Researcher: The target is a helix-turn-helix domain-containing protein: MPALVTAQDAAHYTGRPVGTIWRWASEGRITRYGTGRNVRYDVMEMTPRTFDEWTGEVVPGEPPPLPERAPRAA

The starting nanobody is: QLQLVESGGGLVQPGGSLRLSCEASGFIVSNYLMAWYRQAPGKQRELVAFILDFGLTIYADSVKGRFTISRDNAKNTVYLQMNSLRPEDTAIYYCAKVRTGFNRKDYHYWGKGTPVTVSS

Modelled complex:
């Protein structure tokens, strides 16, 4: 069951710009749910931001991997 | 050694209320996506509610307006307030630390569950 949020909430969760969320979807790294203004993203597919212990700076979550081509022979 | 211990389940009449608790050890709940799931006999485990690290809450349509997920960071505890309970809410309720995983359906850390029965 996905944890569906807006692109802007996903951006906050990951510490990435919202345009990065859109790019990840277009590259197939994350799943788009719905269309248009109703589109949502599953934060379970993403790595959350962390905070540097010393500086307090936001460390963005790593990008999700590019999908493998299907079907896979091996 | 991560642990999640649910409590607060029981038998309640339709229209009643329960508050479930999930006490965590081995990690800080406010650093993670935490969730409640439930499983009725013969059915797959289903989402009830999420709470994100920054406090955003997400609910399954079937419980919106009746259930509230929350947390108390000082007690390292996540709660599920269940109001206006219906027989359809009868299930074992599980607290989860949700593991984010890209191309894998990685293991969530689950509690043992706390049973909730809503019956006349």
């Amino acid at each position: 069951m996905p944890a569906l949020v807006t692109a802007q909430d996903a951006a906050h969760y990951t510490g990435r710009p919202v345009g990065t969320i859109w790019r990840w979807a277009s590259e197939g790294r994350i799943t788009r749910y719905g269309t248009g203004r109703n589109v949502r993203y599953d934060v379970m597919e993403m790595t959350p931001r962390t905070f540097d212990e010393w500086t307090g700076e936001v460390v963005p979550g790593e990008p999700p991997p590019l999908p493998e081509r299907a079907p896979r022979a091996a | 050694q991560l642990q999640l211990v649910e409590s607060g389940g029981g038998l309640v009449q339709p229209g009643g209320s329960l508050r479930l608790s999930c006490e965590a050890s081995g990690f800080i709940v406010s650093n993670y996506l935490m969730a409640w799931y439930r499983q009725a006999p013969g059915k797959q485990r289903e989402l009830v509610a999420f709470i994100l690290d920054f406090g955003l809450t997400i609910y399954a349509d079937s419980v919106k307006g009746r259930f509230t997920i929350s947390r108390d960071n000082a007690k390292n505890t996540v709660y599920l307030q269940m109001n206006s309970l219906r027989p359809e809410d009868t299930a074992i309720y599980y607290c989860a630390k949700v593991r984010t995983g890209f191309n894998r359906k990685d293991y969530h850390y689950w509690g043992k569950g706390t049973p909730v029965t809503v019956s006349s």

Modeller: Structures and outcomes are computed rather than measured, with binding changes reflecting how each variant's predicted interface is rated.

Researcher: The first round is L33F in the binder's CDR1, numbering sequentially along the chain. Would you keep it or drop it?

Modeller: Drop it; predicted binding suffers. L33 only grazes the target's Y13, V43 and M44, and with phenylalanine no reliable pose emerges. The ring may be too bulky for that space.

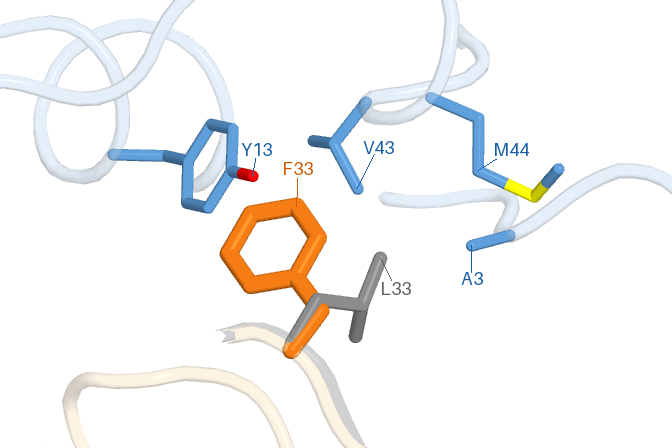
L33F is overlaid on the parent pose near target Y13, V43 and M44, with the old side chain gray, the new one orange and target residues blue. These views use one predicted model apiece and draw its polar contacts as dashes; the text follows the consensus of the predictions, so the two can differ.

Researcher: Does T100S, in CDR3, hold the target more firmly than the parent sequence does?

Modeller: No, less firmly, by prediction. T100 rests against target M44, while the serine variant cannot be placed with confidence. Serine keeps the hydroxyl but lacks the methyl, which suggests that the methyl helps seat this residue.

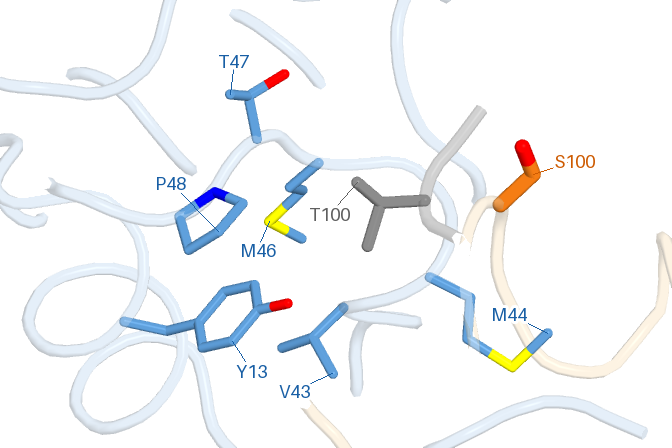
T100S is overlaid on the parent pose near target Y13, V43 and M44.

Researcher: Is D106A, also in CDR3, an improvement?

Modeller: Yes, a large predicted improvement, and it becomes the parent sequence. Neither residue makes steady contact with the target here, so the contacts don't explain the gain. A small nonpolar side chain might help the loop settle.

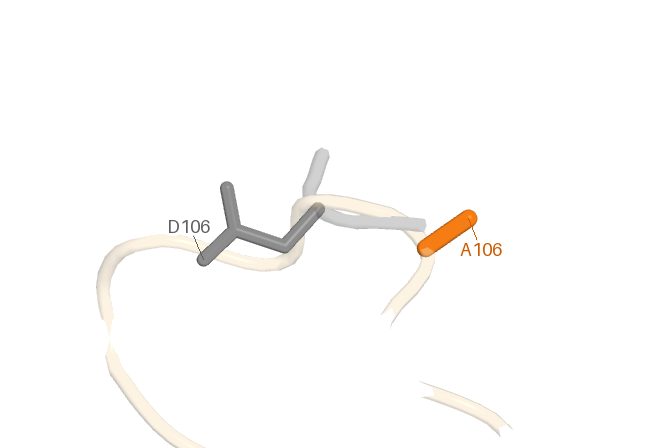
D106A is shown with no target residue close enough to draw.

Researcher: Would you keep L56D, in CDR2?

Modeller: Drop it; modelled binding suffers badly. Leucine lies against target V5 and D9. Aspartate instead meets target H12 and pairs with R49 in a shifted pose, while the binder's D53 loses its own salt bridge to R49. An acid beside the target's acidic D9 is plausibly unwelcome.

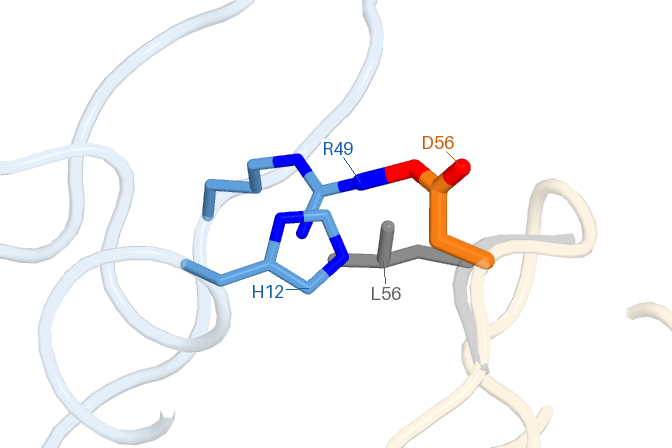
L56D is shown near target H12 and R49, with the parent overlaid on the new pose.

Researcher: Does T100G leave the target more firmly bound?

Modeller: No, far less firmly in the prediction. In this parent, T100 hydrogen-bonds to target Y13 and the M46 backbone, and nestles against V43 and M44. Glycine has no side chain for either job, and no dependable pose remains.

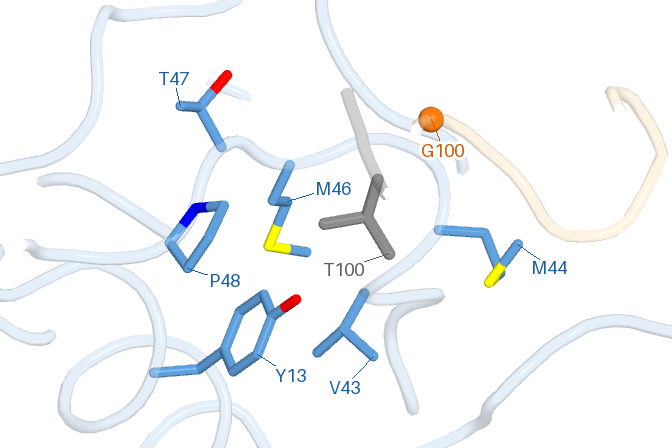
T100G is overlaid on the parent pose near target Y13, V43, M44 and M46.

Researcher: Does R99I, in CDR3, improve on the parent sequence?

Modeller: Yes, predicted binding improves, and the edit is carried forward. Arginine only brushes target M44, and isoleucine has no steady contact, but the binder's G101 gains a backbone hydrogen bond to target T47. The benefit may be indirect, with the branched side chain shaping the loop.

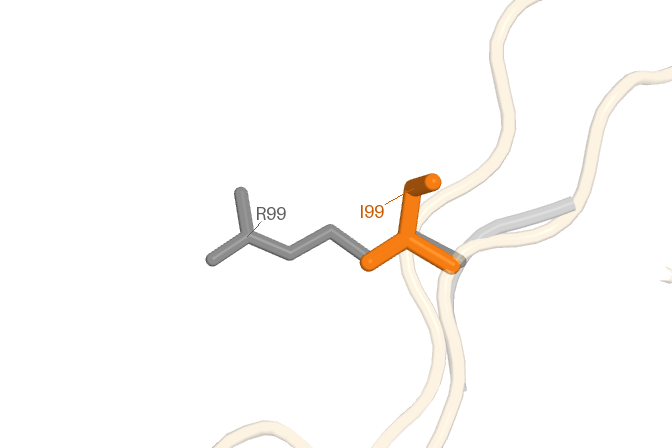
R99I is shown with no target residue near enough to draw.

Researcher: The next round is D53S, in CDR2. Keep or drop?

Modeller: Drop it; computed binding weakens. D53 forms a salt bridge with target R49, whereas neutral serine merely skims target Y13. The binder's G101 also loses a backbone hydrogen bond with target M46. The charge pair appears useful.

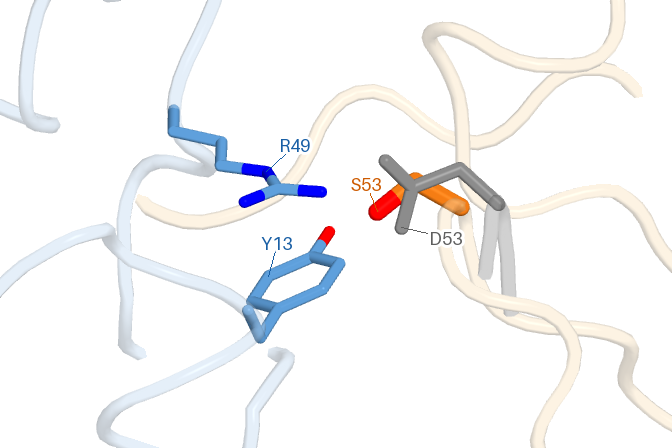
D53S is shown with target Y13 and R49.

Researcher: With R99I in place, does T100G give a firmer hold?

Modeller: No, a far weaker one is predicted. Threonine here hydrogen-bonds to target Y13 and the backbones of V43 and M46, besides touching V43 and M44. Glycine again yields no trustworthy pose, so the neighbouring isoleucine doesn't seem to compensate.

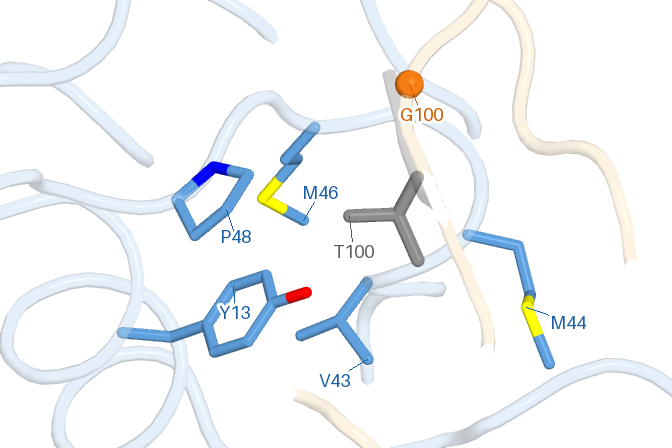
T100G is overlaid on the parent pose beside target Y13, V43, M44 and M46.

Researcher: Is F50R, in CDR2, an improvement?

Modeller: No, it's a big step backward in predicted binding. F50 sits against target A3, and the arginine variant has no convincing placement. A flexible, charged side chain probably suits that nonpolar spot poorly.

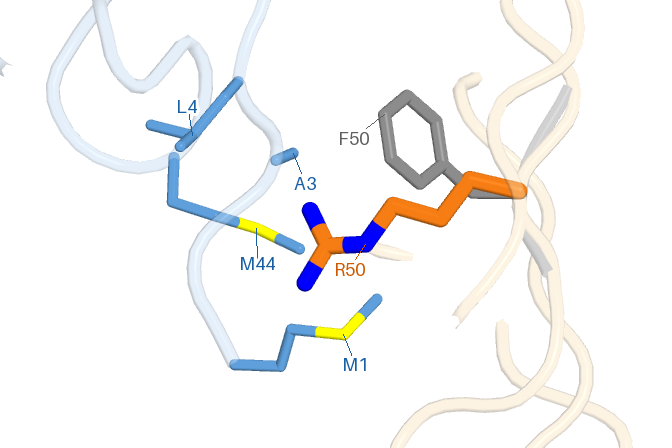
F50R is overlaid on the parent pose near target M1, A3, L4 and M44.

Researcher: Would you keep V98S, in CDR3?

Modeller: Drop it; expected binding falls sharply. Valine presses against target M44, and with serine the pose becomes uncertain. A small polar group likely cannot replace valine's hydrophobic contact with methionine.

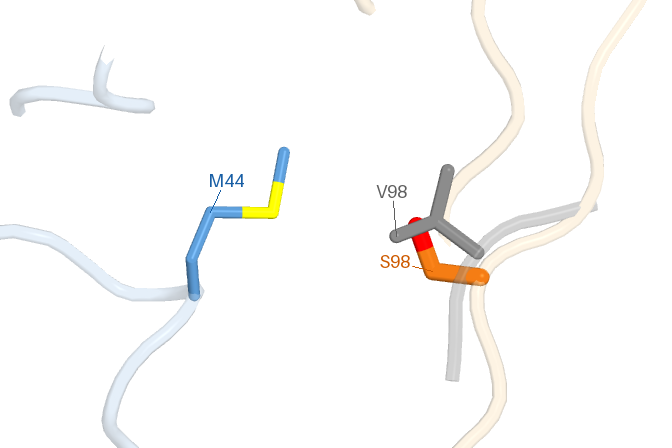
V98S is overlaid on the parent pose beside target M44.

Researcher: Is the target held more firmly with T100K?

Modeller: No, far less firmly, as modelled. Threonine's hydrogen bonds and packing around target Y13, V43, M44 and M46 give way to no lasting contact. The pose shifts, bringing the binder's L33 and F50 onto target Y13 and taking its F54 off target H12 and Y13. Lysine seems ill-suited in both length and charge.

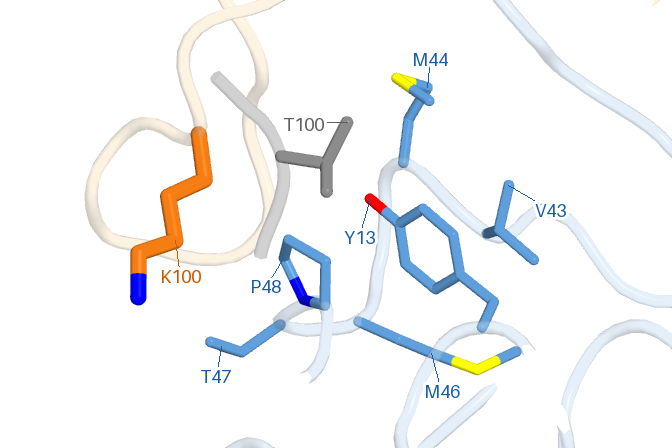
T100K is shown with target Y13, V43, M44 and M46.

Researcher: Does G101D, in CDR3, improve on the parent sequence?

Modeller: No, it's a large predicted setback. Glycine's backbone hydrogen-bonds to target M44, M46 and T47, while aspartate only grazes T47. The binder's R104 gains contact with target E45, apparently too little to compensate. Having no side chain may be what lets glycine approach so closely.

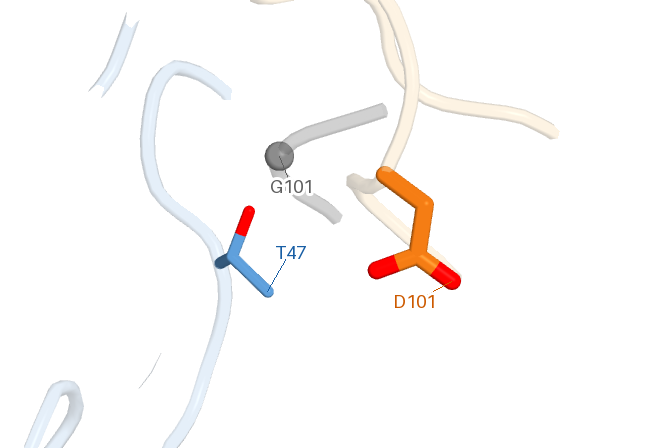
G101D is shown near target T47, with the parent overlaid on the new pose.

Researcher: Would you keep or drop L52V, in CDR2?

Modeller: Drop it; predicted binding is far worse, although both residues touch target Y13. Other contacts rearrange: the binder's L47 moves from target M1 to A3, its L56 leaves target V5, and its D53 loses target R49. Leucine's extra reach may keep the neighbouring residues aligned.

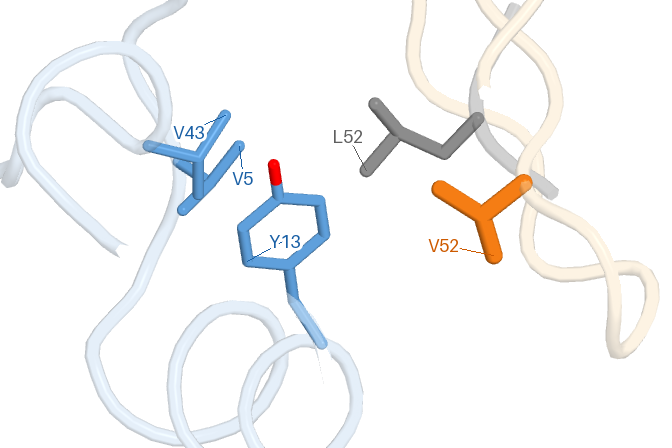
L52V is shown with target V5, Y13 and V43.

Researcher: Does L56V leave the target bound more firmly?

Modeller: Yes, more firmly by prediction, and it joins the parent sequence. Valine keeps leucine's contact with target D9 but gives up V5. The binder's F50 now reaches target V5, its L47 adds target A3, and its R104 hydrogen-bonds to target T31. A shorter side chain that stays nonpolar may let the surfaces settle together.

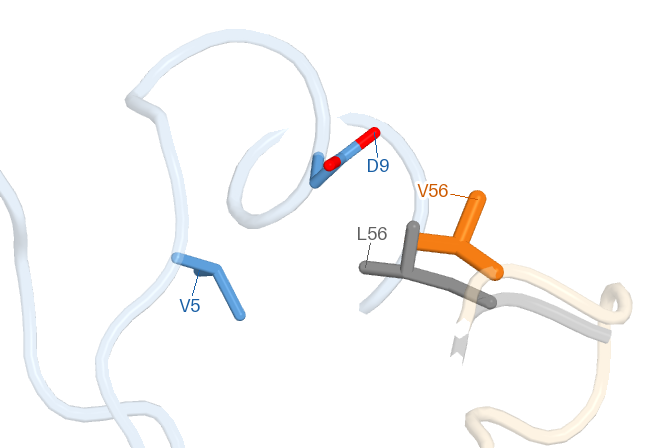
L56V is shown with target V5 and D9.

Researcher: Is T100M an improvement?

Modeller: No, it's a big step backward in modelled binding. Methionine touches target M44 and P48 but lacks threonine's hydrogen bonds to target Y13 and M46. The pose shifts, and the binder's G101 loses its backbone bond with target M44. Hydrophobic contact alone seems insufficient here.

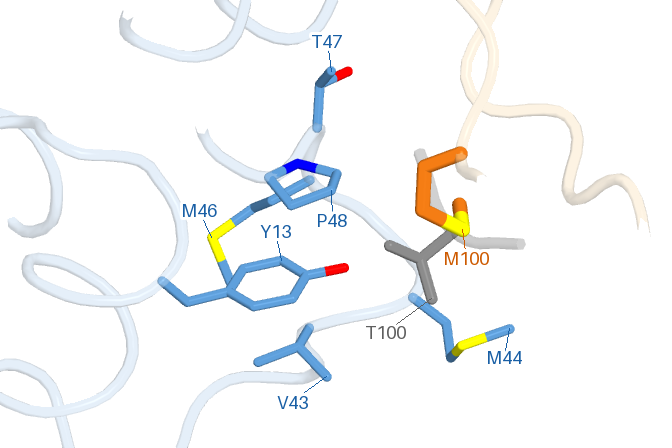
T100M is shown with target Y13, M44, M46 and P48.

Researcher: With L56V in place, would you keep D53S?

Modeller: Drop it; this time the predicted loss is large. The salt bridge to target R49 again gives way to a glancing contact with target Y13. The binder's F50 also trades target V5 for M44, and its L47 leaves target A3. Undoing contacts gained with L56V may explain the steeper cost.

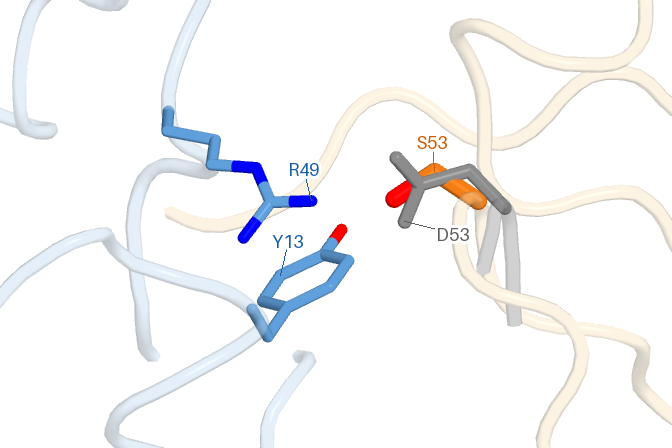
D53S is shown beside target Y13 and R49.

Researcher: Does A106G give a firmer hold than the parent sequence?

Modeller: No, a far weaker one is expected. In this parent, alanine rests against target M44, and the glycine variant has no reliable pose. Losing the methyl probably removes useful packing and may loosen the loop.

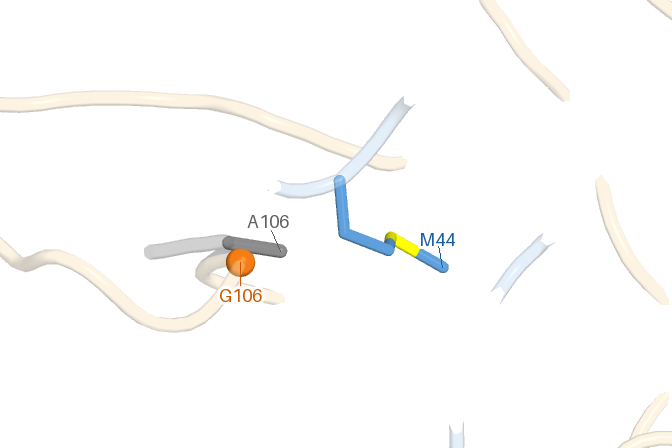
A106G is overlaid on the parent pose beside target M44.

Researcher: Is R104S, in CDR3, an improvement?

Modeller: No, computed binding is far worse. Arginine forms a salt bridge with target E45, hydrogen-bonds to T31 and the backbones of G28 and R29, and lies against P64 and P65. The serine variant cannot be placed confidently, probably because it has neither the reach nor the charge for that network.

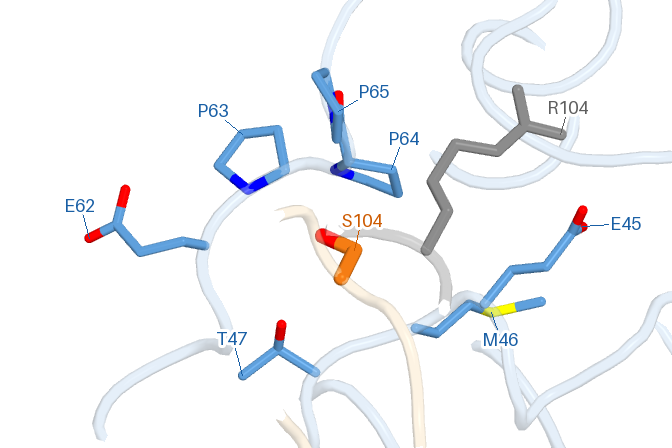
R104S is overlaid on the parent pose near target E45, P64 and P65.

Researcher: Which design is best overall?

Modeller: The one carrying D106A, R99I and L56V, which has a confidently modelled interface and is predicted to bind far better than the start: QLQLVESGGGLVQPGGSLRLSCEASGFIVSNYLMAWYRQAPGKQRELVAFILDFGVTIYADSVKGRFTISRDNAKNTVYLQMNSLRPEDTAIYYCAKVITGFNRKAYHYWGKGTPVTVSS

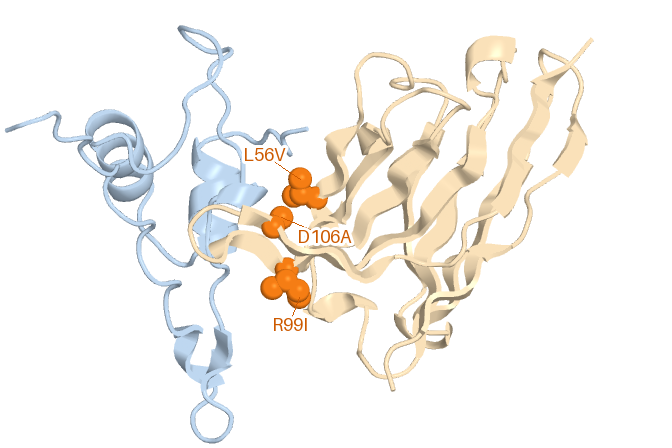
The final complex has the target in pale blue and the binder in pale orange, with the side chains from L56V, R99I and D106A as orange spheres.

Researcher: What does this target want from a binder?

Modeller: The predictions favor a CDR3 fitted closely to the target's stretch from V43 to T47. On the binder, that means threonine at 100 for both hydroxyl and methyl, glycine at 101 for backbone hydrogen bonds, and arginine at 104 to pair with target E45. Valine at 98 and alanine at 106 supply small nonpolar contacts with target M44, while isoleucine at 99 seems to help indirectly.

In CDR2, they favor nonpolar side chains: phenylalanine at 50 against target A3 and V5, leucine at 52 against target Y13, and valine at 56 beside target D9. Aspartate at 53 adds a charge pair with target R49.

They disfavor charges at binder positions 50, 56, 100 and 101, extra bulk at 33 or 100, and trimming the side chains at 52, 53, 98, 100 or 104, or the alanine at 106.